The starting design is a helical minibinder of 94 residues, set against a DUF4314 domain-containing protein from Oscillospiraceae. Every structure and outcome here comes from a prediction model, and no binding has been measured.

Target: MRVQHYKEEFPAGTRVLLVHMNKDPRPVPDNTKGTVCLVDDIGQIHCFFENGTSHTLIPGVDIFRKL

Starting binder: MSELERLVERVAERFPPEDRETAREGLRIVARAARRRGHRDYLIRELREALELARDPENRADGIDVLKGAREGPASALRRFNTFMFRARMRAAQ

In silico complex, binder last:
């Protein structure tokens, strides 16, 4: 159920602000804007970020919000 | 041997001999992370696709770098593998 909730909350095209990415050796920088591509079946949110990289957001681990 | 373990071995075998043990070890770390989080079936599906994606040498080169890093950062190994799979799919779609 939680995964389905994130899929509904973050449809493709949703704009997000990554405030801080935790526990990653190559994090996307703080305060980088991005666009949701999809939410996968384990609830990770795949985004294309304005710094030119693709990465995921993990609810409960990373600090992010919708724009 | 479980289906997940079988797929780990098959994906590792796509890599050149000099990279196989590194790939196997990295994939085992990813698989352990997936099992601990209850994501076994998800990773089985991802590894089936990885068998096809690893036919491309560019995907193998990218993948071996990710799998080398799994030992240094096991806590993020599944996240990094997922990001690699996304890149590999984007490459294939060109």

The binder's fifth helix supplies most of the interface. From it, Arg79 reaches in among target Met21, His55 and Ile58 and forms salt bridges with Asp24 and Asp62. Along the same helix, Leu78 touches target Ile42, Arg80 rests on Pro25, Asn82 hydrogen-bonds to Gln44, and Phe86 covers Cys37. From the third helix, His39, Tyr42 and Arg45 meet the target loop carrying Asp41 and Ile42. Each candidate makes substitutions in the best binder so far, the incumbent, and is compared with it.

Q: What does Tyr42→Arg do?

A: Predicted affinity is far lower. The tyrosine ring lies against target Asp41 and Ile42, and with arginine the binder cannot be placed reliably. A positive charge beside an aspartate looks attractive, but the ring's flat packing surface probably matters more.

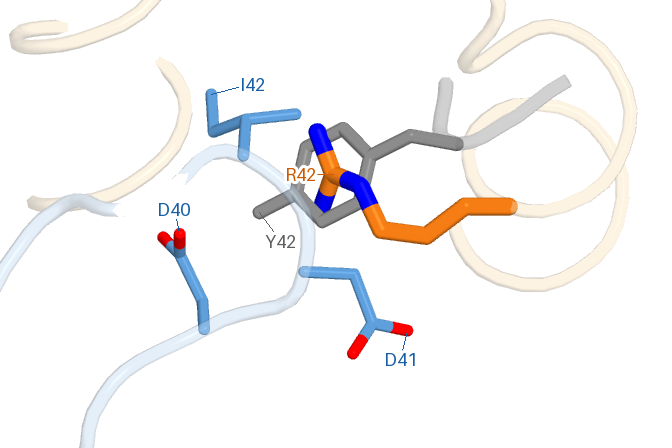
Tyr42→Arg beside target Asp40, Asp41 and Ile42, with the old side chain gray, the new one orange and target residues blue. The close-ups each come from a single predicted structure, whose polar contacts are dashed; the text goes by what most predictions agree on, which may be fewer bonds.

Q: How about Arg45→Thr + Phe86→Leu?

A: The pair is expected to hurt. It removes the charge that pairs with target Asp41 and the ring that covers Cys37. No dependable binding arrangement emerges, and either loss could be responsible.

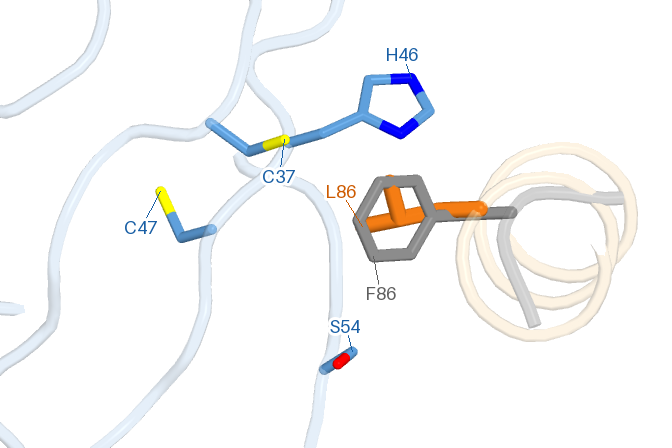
Phe86→Leu near target Cys37, His46, Cys47 and Ser54.

Q: What happens with Ala54→Leu?

A: Predicted affinity is about the same, so the substitution is set aside. Neither side chain at this third-helix position keeps contact with the target, though binder Thr83 now meets target His55.

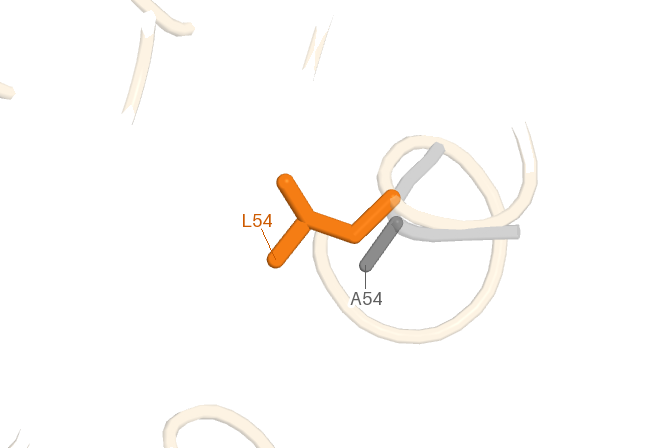
Ala54→Leu, with no target residue near enough to draw.

Q: And Leu78→Tyr + Asn82→Leu?

A: This candidate is expected to hurt badly, and its position on the target becomes uncertain. Leucine cannot make asparagine's hydrogen bond to target Gln44, while tyrosine may be too bulky where Leu78 meets target Ile42. The two effects cannot be separated.

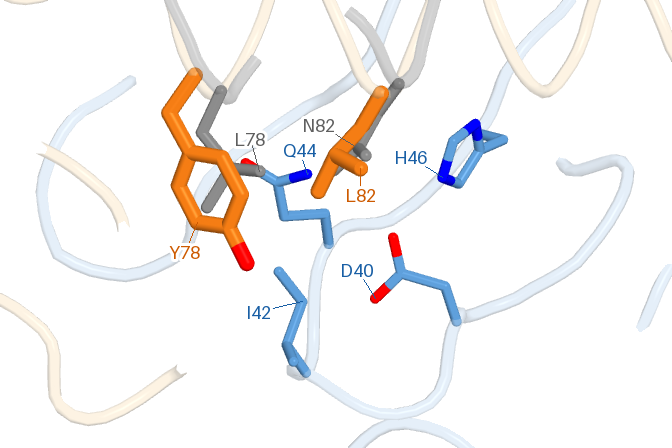
Leu78→Tyr + Asn82→Leu beside target Asp40, Ile42, Gln44 and His46.

Q: What comes of Tyr42→Phe?

A: Little changes in predicted affinity, and the starting design remains the incumbent. Phenylalanine sits against target Asp41 and Ile42 as tyrosine does, which suggests that the hydroxyl is dispensable.

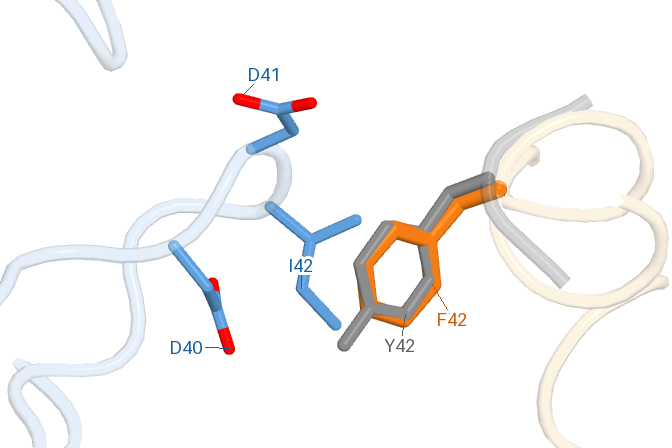
Tyr42→Phe with target Asp40, Asp41 and Ile42.

Q: What about Tyr42→Phe + Gly73→Val?

A: Predicted affinity is far higher, and both substitutions enter the incumbent. Gly73, in a binder loop, has no lasting target contact, whereas valine reaches target Pro25. Because Tyr42→Phe alone is neutral, valine is the likely source of the gain, plausibly by giving the proline ring a compact nonpolar partner. Elsewhere, binder Asp65 gains a salt bridge to target Arg26 and Thr83 meets target His55, while Arg79 loses a hydrogen bond to target Thr56.

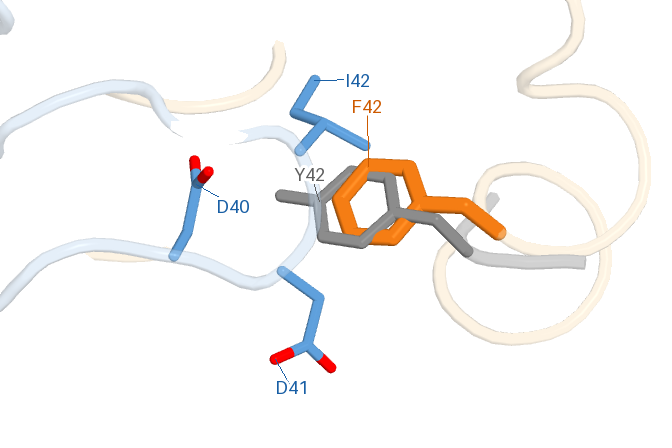
The Tyr42→Phe substitution next to target Asp40, Asp41 and Ile42.

Q: How does Phe42→Ile + Val73→Tyr fare?

A: A large drop in affinity is predicted, with no trustworthy model of the complex. Isoleucine removes the ring facing target Asp41 and Ile42, and tyrosine puts a much larger group at the position facing Pro25. Either could spoil the fit.

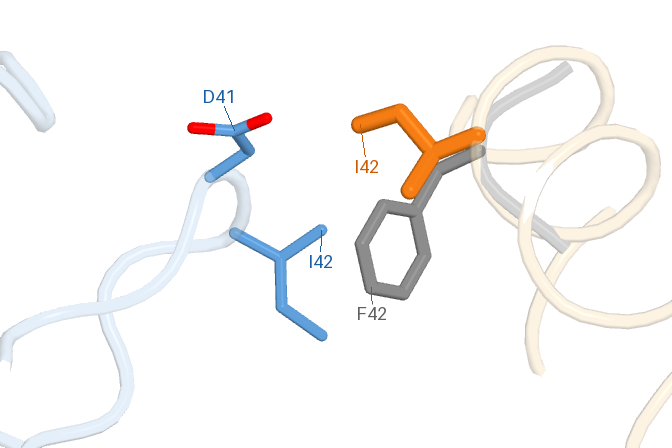
Phe42→Ile beside target Asp41 and Ile42.

Q: What is the effect of Val66→Trp + Arg80→Gln + Arg87→Leu?

A: The trio is expected to help and is carried forward. In the outgoing incumbent, Arg80 forms a salt bridge with target Asp24 but also lies near the target's positive Arg26. Glutamine hydrogen-bonds to Asp24 and stays on Pro25, presumably without that repulsion. Trp66, in the fourth helix, grazes target Arg26 and His55 where valine has no stable contact, and Leu87 takes over arginine's packing against target Ser54.

Binder Glu72 also reaches target Pro25, and Arg79 and Thr83 gain hydrogen bonds to the target's Lys23 backbone and Thr56 respectively, while binder Asp65 loses its salt bridge. No single substitution can claim the credit.

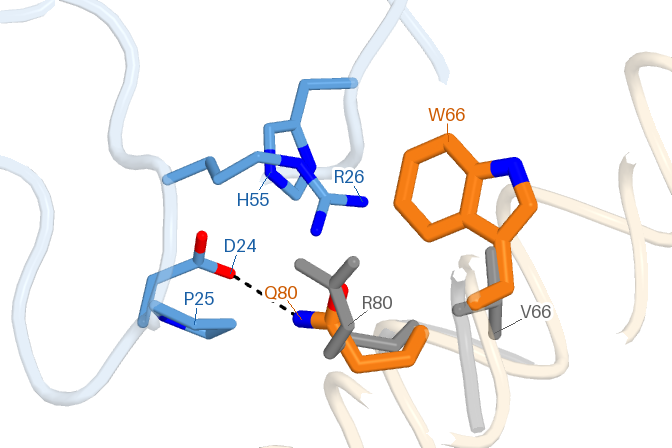
Val66→Trp + Arg80→Gln with target Asp24, Pro25, Arg26 and His55.

Q: What follows from Val73→Leu + Ser76→Gly?

A: Predicted affinity is lower. Leucine adds target Asp24 to valine's contacts with Lys23 and Pro25, while glycine keeps only a light touch on Lys23. However, the hydrogen bonds just gained by Arg79 and Thr83 disappear, and binder Arg37 approaches the like charge of target Lys23. The larger side chain or a more flexible loop may shift how the binder sits.

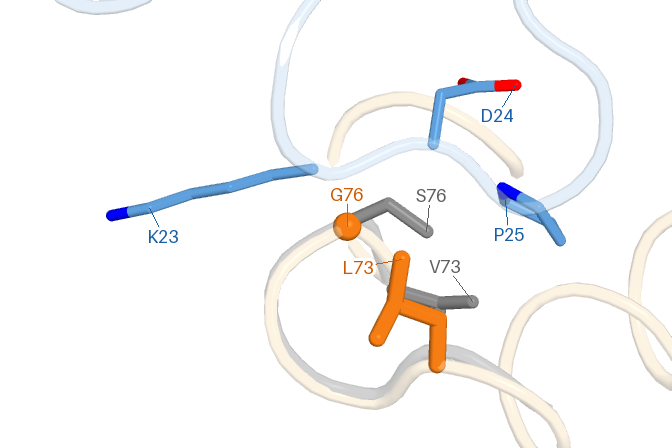
Val73→Leu + Ser76→Gly alongside target Lys23, Asp24 and Pro25.

Q: What does Arg79→Val do?

A: It is expected to hurt severely, and the binder no longer docks with confidence. Arginine pairs with target Asp24 and Asp62, hydrogen-bonds to the backbone of Asn22, Lys23 and Thr56, and packs among Met21, His55 and Ile58. Short, uncharged valine has neither the reach nor the polar groups for this.

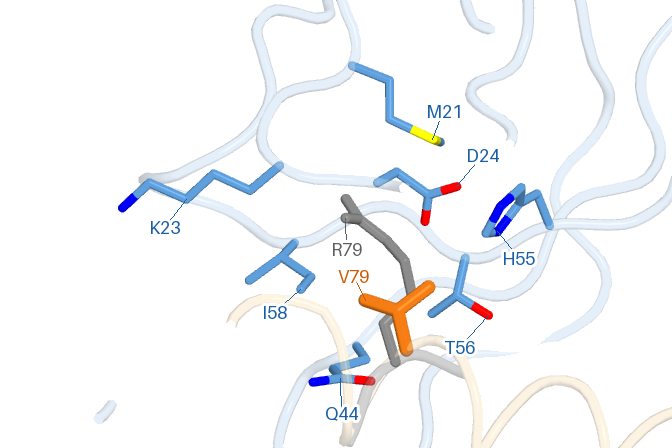
Arg79→Val laid onto the earlier design's pose, among target residues including Met21, Asp24, His55 and Ile58.

Q: How about Gly69→Tyr?

A: Predicted affinity falls sharply. This fourth-helix glycine only brushes target Pro25, whereas tyrosine presses against Pro25 and Arg26. Meanwhile, binder Arg79 loses its hydrogen bond to the target's Lys23 backbone. The ring may act as a wedge, adding contact locally while disturbing the fit nearby.

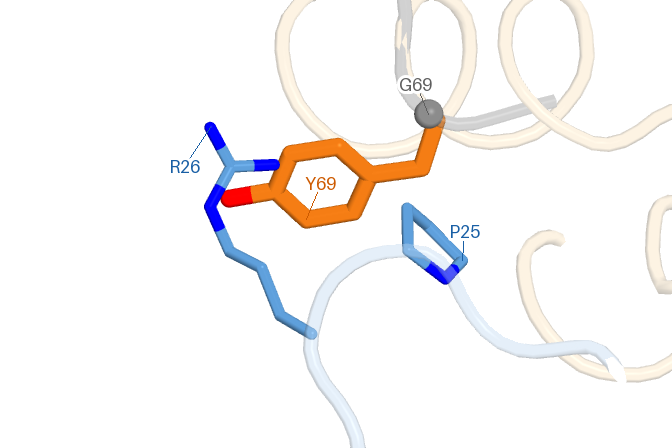
Gly69→Tyr next to target Pro25 and Arg26.

Q: And Leu4→Ile + Asn82→Ile + Phe86→Pro?

A: Together they are expected to hurt greatly, leaving no reliable placement. Leu4, in the first helix, has no regular target contact, so the other two are likelier causes. Ile82 cannot hydrogen-bond to target Gln44, and proline both removes the ring from target Cys37, Leu38 and His46 and risks distorting the fifth helix.

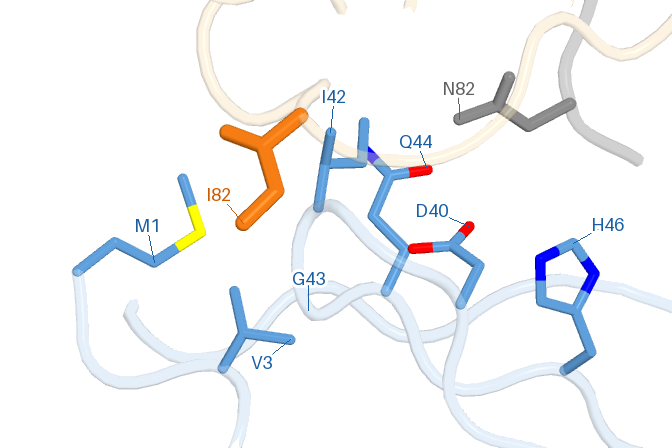
Asn82→Ile laid onto the earlier design's pose, near target residues including Asp40, Ile42, Gln44 and His46.

Q: What does Ala54→Leu do in the current incumbent?

A: Predicted affinity is higher, and the substitution is kept. Position 54 still makes no sustained contact with the target, so the contacts do not explain the gain. Leucine might improve the binder's own packing, but its neutral result in the starting design suggests that any benefit depends on the surrounding sequence.

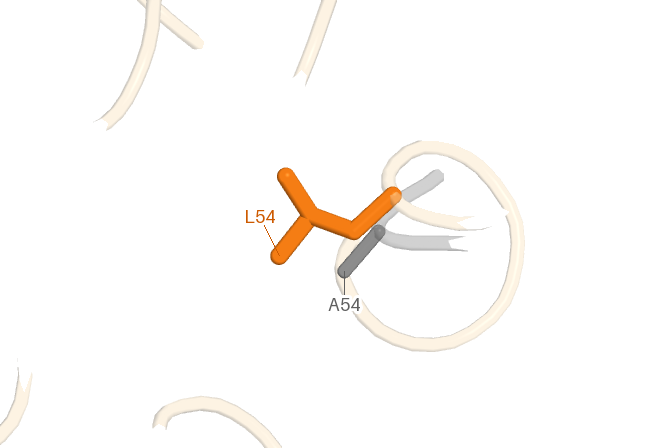
Ala54→Leu in the binder, with no target residue within drawing range.

Q: What comes of Arg79→His + Leu87→Ile?

A: The candidate has far lower predicted affinity. Histidine still touches target Thr56 and Ile58, but lacks the salt bridges to Asp24 and Asp62 and the backbone bonds to Asn22 and Lys23. Ile87 only skims target Ser54, and binder Gln80 loses its bond to Asp24. New packing elsewhere, such as binder Met90 on target Phe48, does not compensate. Given the Arg79→Val result, losing arginine is probably the main cost.

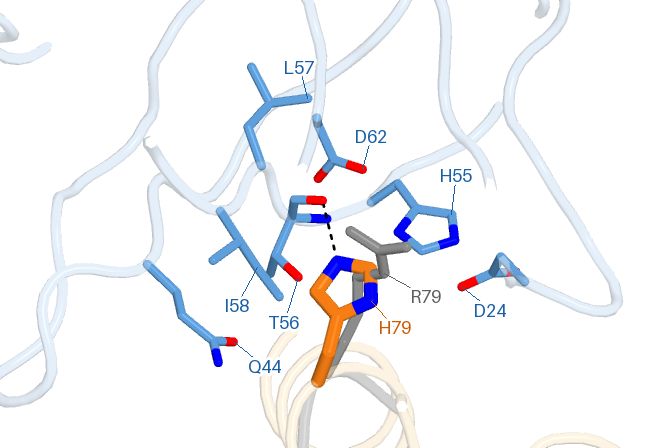
Arg79→His among target residues including Asp24, Gln44, Thr56, Ile58 and Asp62.

Q: How does Phe42→Trp + Trp66→Thr + Gly69→Tyr fare?

A: This set is expected to hurt a great deal. Trp42 keeps target Ile42 but loses Asp41, and Thr66 gives up the contact with target His55. Tyr69 again lies on target Pro25 and Arg26, and Arg79 again loses its bond to the target's Lys23 backbone. Gly69→Tyr is damaging alone, so the cost of the other two is unclear.

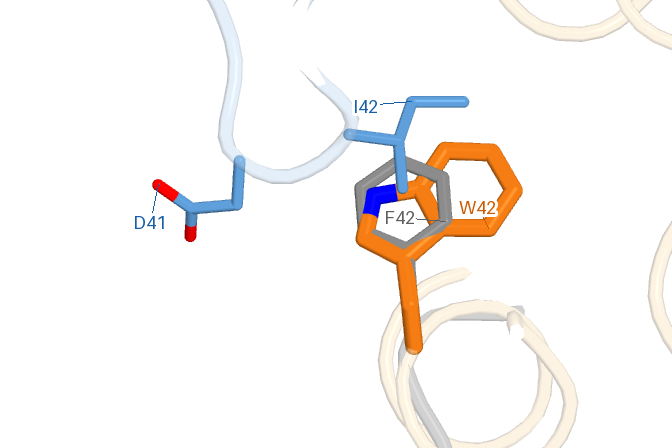
Phe42→Trp beside target Asp41 and Ile42.

Q: What about Phe42→Met + Phe86→Tyr?

A: Predicted affinity is much lower. Methionine touches target Ile42 but not Asp41, while Tyr86 retains the contacts with target Cys37, Leu38 and His46. Binder Trp66 and Ser76 gain contacts, but Gln80 loses its bond to target Asp24 and Thr83 leaves His55. The missing ring at 42 or the added hydroxyl at 86 could be to blame.

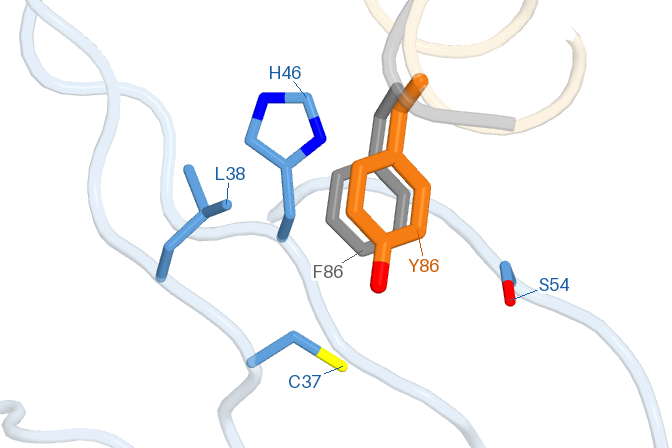
Phe86→Tyr with target Cys37, Leu38, His46 and Ser54.

The best design overall carries Tyr42→Phe + Ala54→Leu + Val66→Trp + Gly73→Val + Arg80→Gln + Arg87→Leu. Its interface is modelled with confidence, and its predicted affinity is far higher than the starting design's.

Final binder: MSELERLVERVAERFPPEDRETAREGLRIVARAARRRGHRDFLIRELREALELLRDPENRADGIDWLKGAREVPASALRQFNTFMFLARMRAAQ

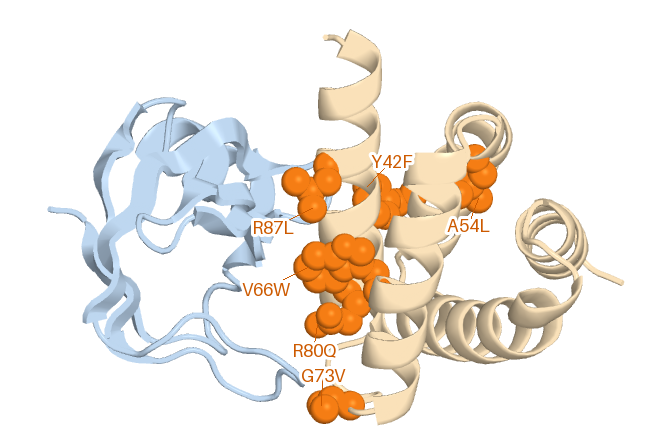
The final complex, with the target pale blue, the binder pale orange and side chains that differ from the start as orange spheres.

Against this target, the predictions favor an arginine at binder position 79, long enough to reach target Asp24 and Asp62 and bond to the nearby backbone. They favor phenylalanine or tyrosine at 42, against target Asp41 and Ile42, and a compact nonpolar residue such as valine at 73, against Pro25. Neutral, polar Gln80 is favored as a group with Trp66 and Leu87, and Leu54 can help from outside the interface. Hydrogen-bonding Asn82 and aromatic Phe86 look worth keeping, although neither is changed in isolation.

The predictions argue against shortening Arg79, removing the ring at binder position 42, or putting a bulky ring in place of Gly69. Around target Pro25 in particular, added contact appears useful only when Arg79 keeps its hold on the neighboring target backbone.